Engineer: How does a small helical binder grip a site where acidic side chains, which are costly to strip of water, lie beside nonpolar patches and exposed backbone? The site belongs to a bacterial GNAT family acetyltransferase.

The target sequence is MMIIIRKATKADAQACWDIRNAAINKGCAGFYDAGDLIIWTEGELTEQFSRIVDAHFYVAEQSNNVPPLKRVIGMVMLDEPYAQVEALFVSPDAMGLGVGKSLLQFIETKAFNLGIAQLRLESTLNAVGFYRHCGFGGEGLEEDSIYCSPRGIALECMVMYKNLGRPLAC

The starting 84-residue minibinder is MSDVLRRRGQRVLKGAVLALPKYGGRRDLSPKARRILGEIARKHQRLAELLADPGGDPEEVMRVIVELVQDIHEFKELVRRESR

The predicted pose of the binder on its target:
């Protein structure tokens, strides 16, 4: 089994939408009101979401030779002007394979190469532990917040930061 | 009104409170940002009144929740863009 991270295209948009919704429903259940999760995940793939995927997403693609298999299992976006990690989701049936960590490390490397010294993200409550394990947060790098979506739902979240640092160069 | 709706309203009030003190009294807000902040304050007060009323109209509560959340979203995005 091999996992490759590549730039998304519009052809990945439906898979990304399906993974987003599956990950929200699986991971956020028990942490948020079910009605809020329904509103957050309802509807069909939109042209706007497709354009964002095409322009900004990276996807994790799983491939096997036996049996032959090639499918998208996760995605992530870096909002470069704001140094913010967005849309990190992993397919529930691919969890436990280190996909989320691989996607996040890819974004951190990209951000570092762009000269970004600190990354920011807004974590759902269920994902705070994952981000801490990946080096986000800690003293002075976490703050409680409320994510207010354009769909009219408000979700408790944790804003978390990670200093990427700059190695001392000669 | 239902317990679920009441809890949703309380969460939204908390979200507005987190926004209001941070930006209230700031002199560097654009006129547009200040107008939205005023709408947030007004809707926050209205929602608090509705939730305190045992007979509060569920349809009005839901409408104010949605509008207030959308205003907070827009305000944060606007301040973010204008701070650059």
């Amino acid at each position: 089994m091999m996992i490759i991270i590549r730039k998304a295209t519009k052809a990945d948009a439906q898979a990304c939408w399906d993974i987003r919704n599956a990950a929200i429903n699986k991971g956020c259940a028990g942490f948020y009101d079910a009605g809020d999760l329904i509103i957050w995940t309802e509807g069909e793939l939109t042209e706007q979401f497709s354009r964002i995927v095409d322009a900004h997403f990276y996807v994790a693609e799983q491939s096997n030779n036996v049996p032959p298999l090639k499918r998208v299992i996760g995605m992530v976006m870096l909002d470069e002007p704001y140094a913010q990690v967005e849309a990190l989701f992993v397919s529930p049936d691919a969890m436990g394979l280190g996909v989320g960590k691989s996607l996040l490390q890819f974004i951190e490397t990209k951000a570092f190469n762009l000269g970004i010294a600190q990354l920011r993200l807004e974590s759902t409550l269920n994902a705070v532990g994952f981000y801490r394990h990946c080096g986000f947060g800690g003293e002075g790098l976490e703050e409680d917040s409320i994510y207010c979506s354009p769909r009219g739902i408000a979700l408790e979240c944790m804003v978390m930061y990670k200093n990427l640092g700059r190695p001392l160069a000669c | 009104m239902s317990d679920v709706l009441r809890r949703r309203g309380q969460r939204v009030l908390k979200g507005a409170v987190l926004a209001l003190p941070k930006y209230g009294g700031r002199r560097d807000l654009s006129p547009k940002a200040r107008r939205i902040l005023g709408e947030i304050a007004r809707k926050h007060q209205r929602l608090a009144e509705l939730l305190a009323d045992p007979g509060g109209d569920p349809e009005e509560v839901m409408r104010v929740i949605v509008e207030l959340v959308q205003d907070i979203h827009e305000f944060k995005e606007l301040v973010r863009r204008e701070s650059r």

Analyst: All structures and changes in binding here are predictions, not measurements. On binder helix 1, R8 and R11 form salt bridges with target D36, and R11 also reaches target D33. Helix 3 lies against the target stretch from C148 to I153, while its R80 pairs with target D79.

Engineer: Can the variant with L18→N, I72→W and K76→F out-bind the start?

Analyst: No, it is predicted to fall short. In the start, L18 rests on target S145 and I146, K76 grazes them, and I72 meets target C148. The variant has no reliable pose. Lost nonpolar contact or aromatic crowding could be responsible.

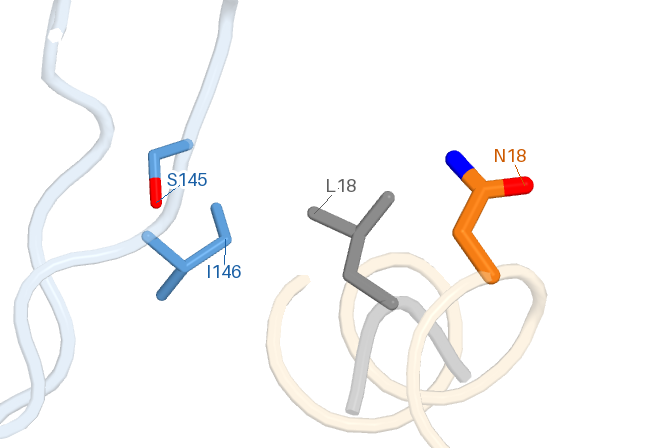
L18→N is overlaid on the earlier pose, with the old side chain gray, the new one orange and target S145 and I146 blue. Throughout, dashed lines are the polar contacts of just the one model drawn; some don't hold up in repeat predictions, and the text doesn't count them.

Engineer: If R84→Q were the only difference from the running best, would binding remain the same?

Analyst: Yes, predicted binding stays about the same. The binder's terminal arginine lies against target P81 and Y82, whereas glutamine only brushes them, so that packing seems dispensable.

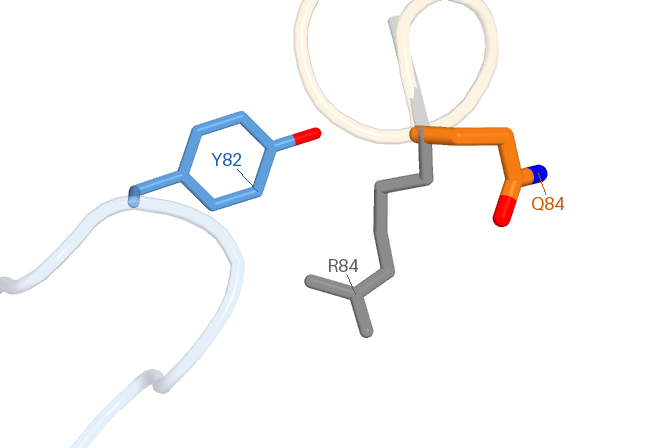
R84→Q appears beside target Y82, with the old binder overlaid on the new pose.

Engineer: Will K14→E, L18→F and R80→K let the binder engage the target more strongly?

Analyst: No, less strongly in the prediction, and its placement is uncertain. K14 lies near target E156, which might repel glutamate. Lysine may not reproduce R80's contacts with target D79 and Y82, and phenylalanine may not fit leucine's space.

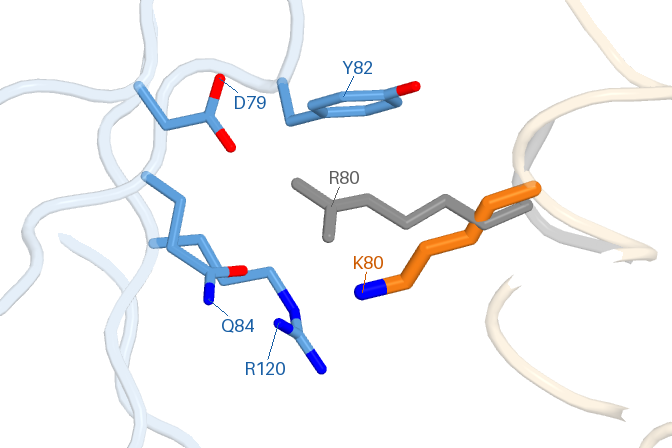
R80→K is overlaid on the earlier pose near target D79, Y82, Q84 and R120.

Engineer: Explain what L18→W, R80→M and R84→S do to binding.

Analyst: They impair predicted binding. The new contacts are unresolved, but methionine cannot keep R80's salt bridge to target D79. Tryptophan also adds bulk and serine shortens the terminal side chain, so the cause may be shared.

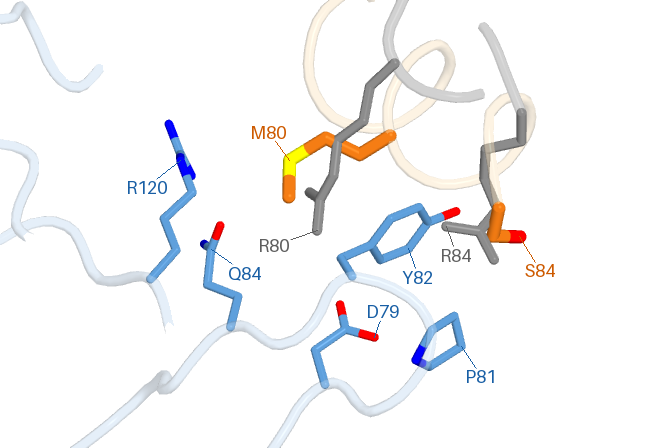
R80→M and R84→S are shown with target D79, P81 and Y82.

Engineer: Can the Q70→M variant out-bind the running best?

Analyst: No, it is computed to fall short, without a dependable pose. Q70, on helix 3, hydrogen-bonds to the backbone of target P150. Methionine is similar in length but has no donor group, suggesting that this bond matters.

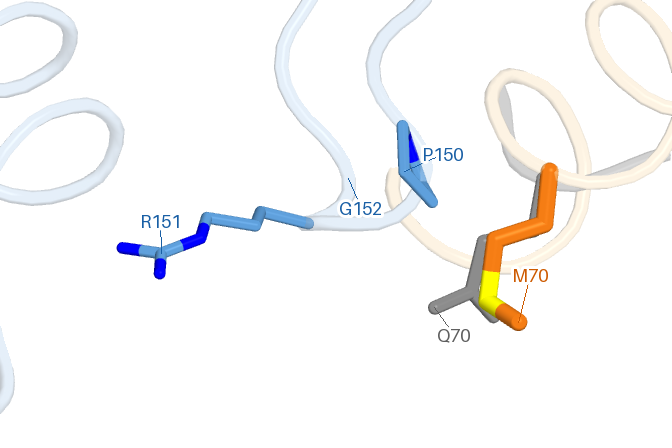
Q70→M is shown with target P150, R151 and G152.

Engineer: If I72→F were the only difference, would binding remain the same?

Analyst: No, it is expected to decrease. I72 sits against target C148, where a rigid ring may be too large, though no trustworthy pose confirms that.

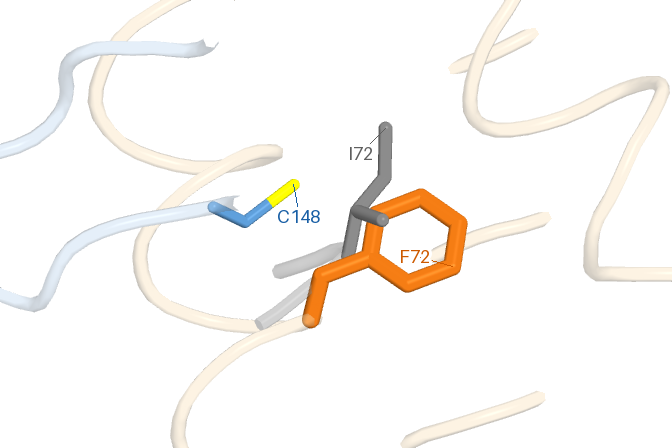
I72→F is shown beside target C148.

Engineer: Will R8→W, I65→L and V69→I let the binder engage more strongly?

Analyst: No, less strongly as modelled, with no settled pose. R8's charge pairing with target D36 becomes impossible. V69 nestles against target C148, G152 and I153, where isoleucine might crowd, while I65 only skims G152. This trial cannot separate the effects.

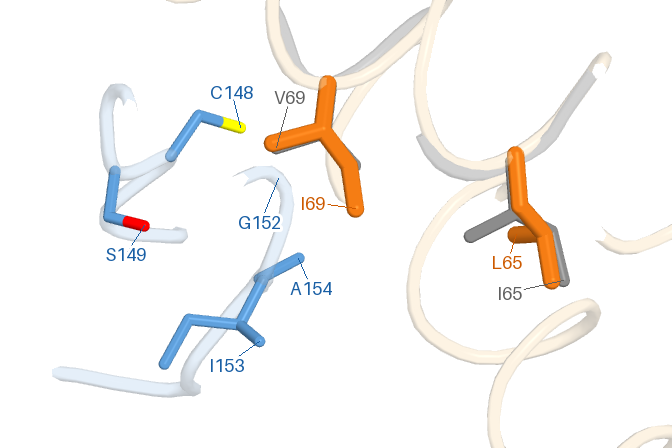
V69→I and I65→L are overlaid on the earlier pose near target C148, G152 and I153.

Engineer: Explain what H73→W does to binding.

Analyst: It greatly enhances predicted binding, and this variant replaces the start as the running best. Tryptophan gives up histidine's hydrogen bond to the backbone of target C148 but still covers C148, S149 and P150. Elsewhere, R80 gains a salt bridge with target E86, and R84 leaves target Y82. The broader ring may seat helix 3 differently.

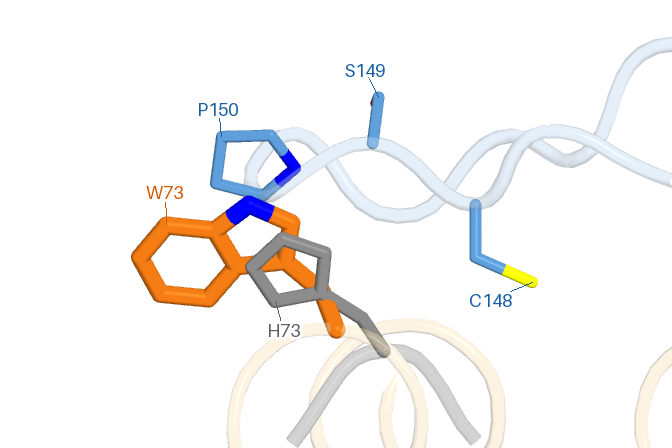
H73→W is shown with target C148, S149 and P150.

Engineer: With W73 carried forward, can a variant adding V69→W, Q70→Y and R81→A out-bind the running best?

Analyst: No, it falls far short in the prediction and cannot be placed reliably. Large rings plausibly disrupt V69's close fit and Q70's bond to target P150. Binder R81 has no stable target contact to lose.

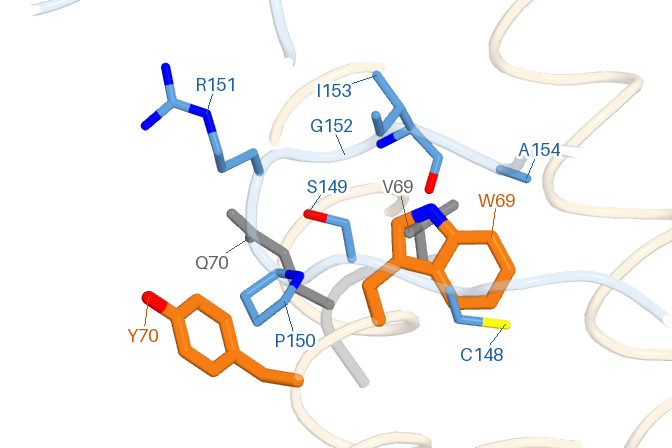
V69→W and Q70→Y are shown with target residues C148 through A154.

Engineer: If V12→A were the only difference from the running best, would binding remain the same?

Analyst: No, predicted binding increases greatly, so A12 joins W73 in the running best. Either side chain at this helix 1 position only grazes target A154. However, R8 gains packing against target D36 and V69 against A154, while W73 loses target C148. Perhaps the smaller residue lets its neighbours settle closer.

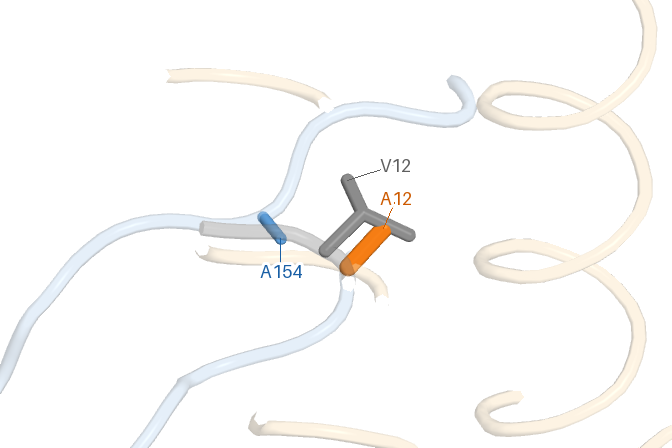
V12→A is shown beside target A154.

Engineer: Will R8→D, R11→M and L18→I let that binder engage more strongly?

Analyst: No, far less strongly by prediction, leaving no credible pose. Both arginines pair with target D36, and R11 also lies along target I146, A154, L155 and E156, hydrogen-bonding to A154's backbone. Removing both positive charges and placing an acid near D36 probably hurts, though reshaping L18 may contribute.

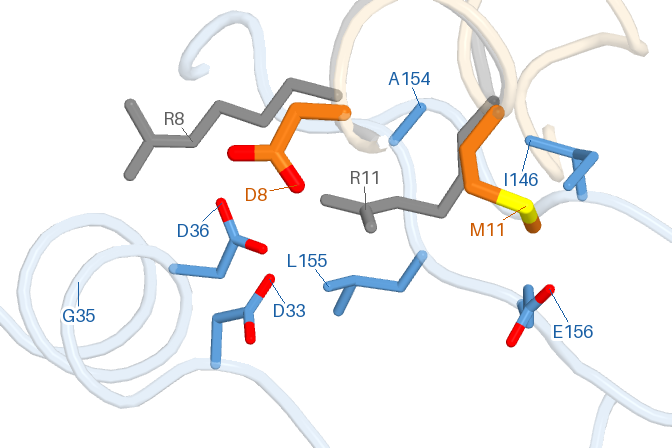
R11→M and R8→D are overlaid on the earlier pose near target D33, D36 and A154.

Engineer: Explain what S83→R does to binding.

Analyst: It leaves modelled binding essentially unchanged and is not kept. At the end of helix 3, serine and arginine alike make only glancing contact with target Y82.

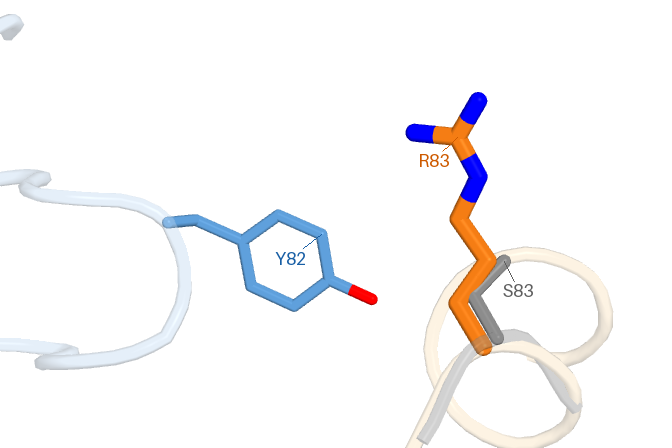
S83→R is shown beside target Y82.

Engineer: Can the I65→H variant out-bind the running best?

Analyst: No, it is predicted to tie, so I65 stays. Both residues just reach target G152. W73 regains target C148, while R8 loses packing with target D36 and R11 with target L155, changes that may offset each other.

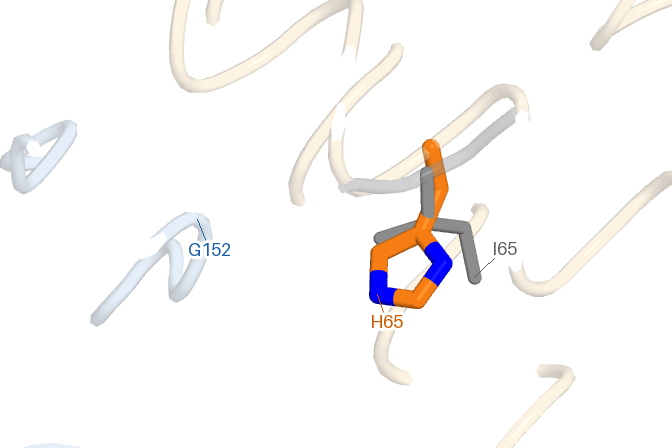
I65→H is shown beside target G152.

Engineer: If P31→E were the only difference, would binding remain the same?

Analyst: Yes, computed binding is about the same, and P31 stays. Neither residue at this helix 2 position makes lasting contact with the target.

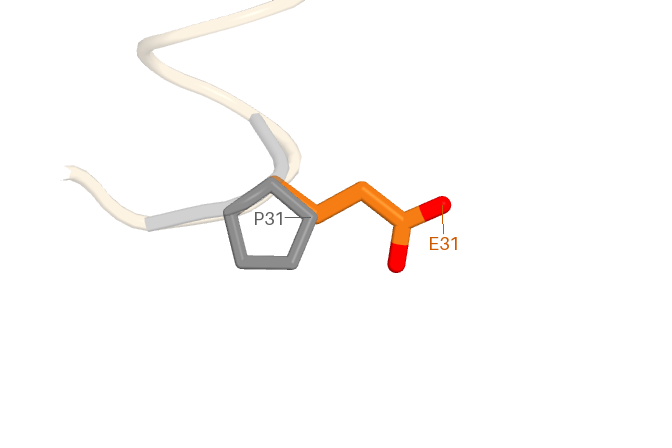
P31→E is shown with no target residue close enough to draw.

Engineer: Will P21→K, W73→H and S83→R let the binder engage more strongly?

Analyst: Yes, more strongly in the prediction, making this the running best. H73 restores the hydrogen bond to target C148's backbone and keeps contact with S149 and P150. R83 now rests against target Y82, while K21, on helix 1, finds no steady partner, like the proline before it. L18 loses target I146, and a backbone hydrogen bond between R80 and target Y82 disappears. The restored bond or added positive charge near an acidic site may help, but no single substitution can take the credit.

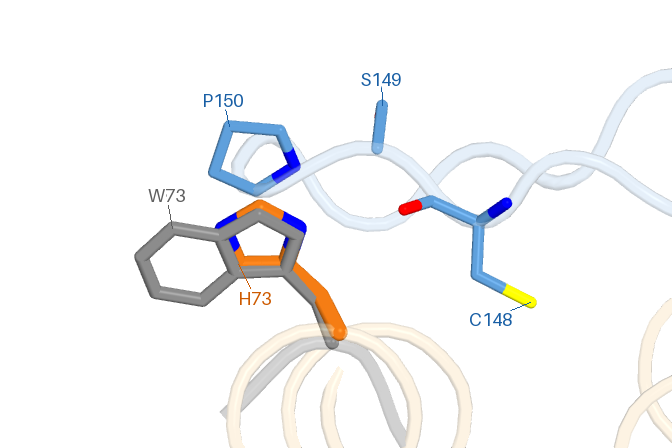
W73→H is shown with target C148, S149 and P150.

Engineer: Which design is best overall?

Analyst: That last variant, which is predicted to bind far better than the start, with a confidently modelled interface. It carries V12→A, P21→K and S83→R, with histidine back at 73.

Its sequence is MSDVLRRRGQRALKGAVLALKKYGGRRDLSPKARRILGEIARKHQRLAELLADPGGDPEEVMRVIVELVQDIHEFKELVRRERR

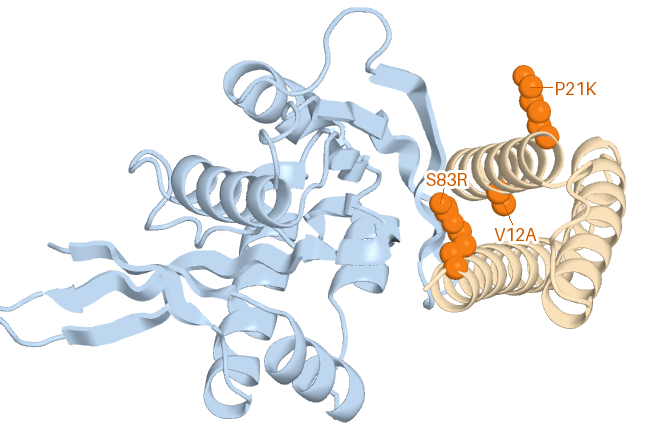
The final complex has the target pale blue and the binder pale orange, with binder A12, K21 and R83 as orange spheres.

Engineer: What does this target want from a binder?

Analyst: The predictions favor arginines facing its acids: binder R7, R8 and R11 at target D33 and D36, and binder R80 and R84 at target D79, with R80 also reaching target E86. Between these, they favor small A12, compact nonpolar V69 and I72, and Q70 donating a hydrogen bond to the target backbone. Position 73 suits a ring against target S149 and P150, with the choice of histidine or tryptophan possibly depending on the other substitutions.

They disfavor phenylalanine at 72 and methionine at 70. Enlarging V69 or replacing L18, R8, R11 or R80 also looks risky, although that evidence comes only from combined substitutions.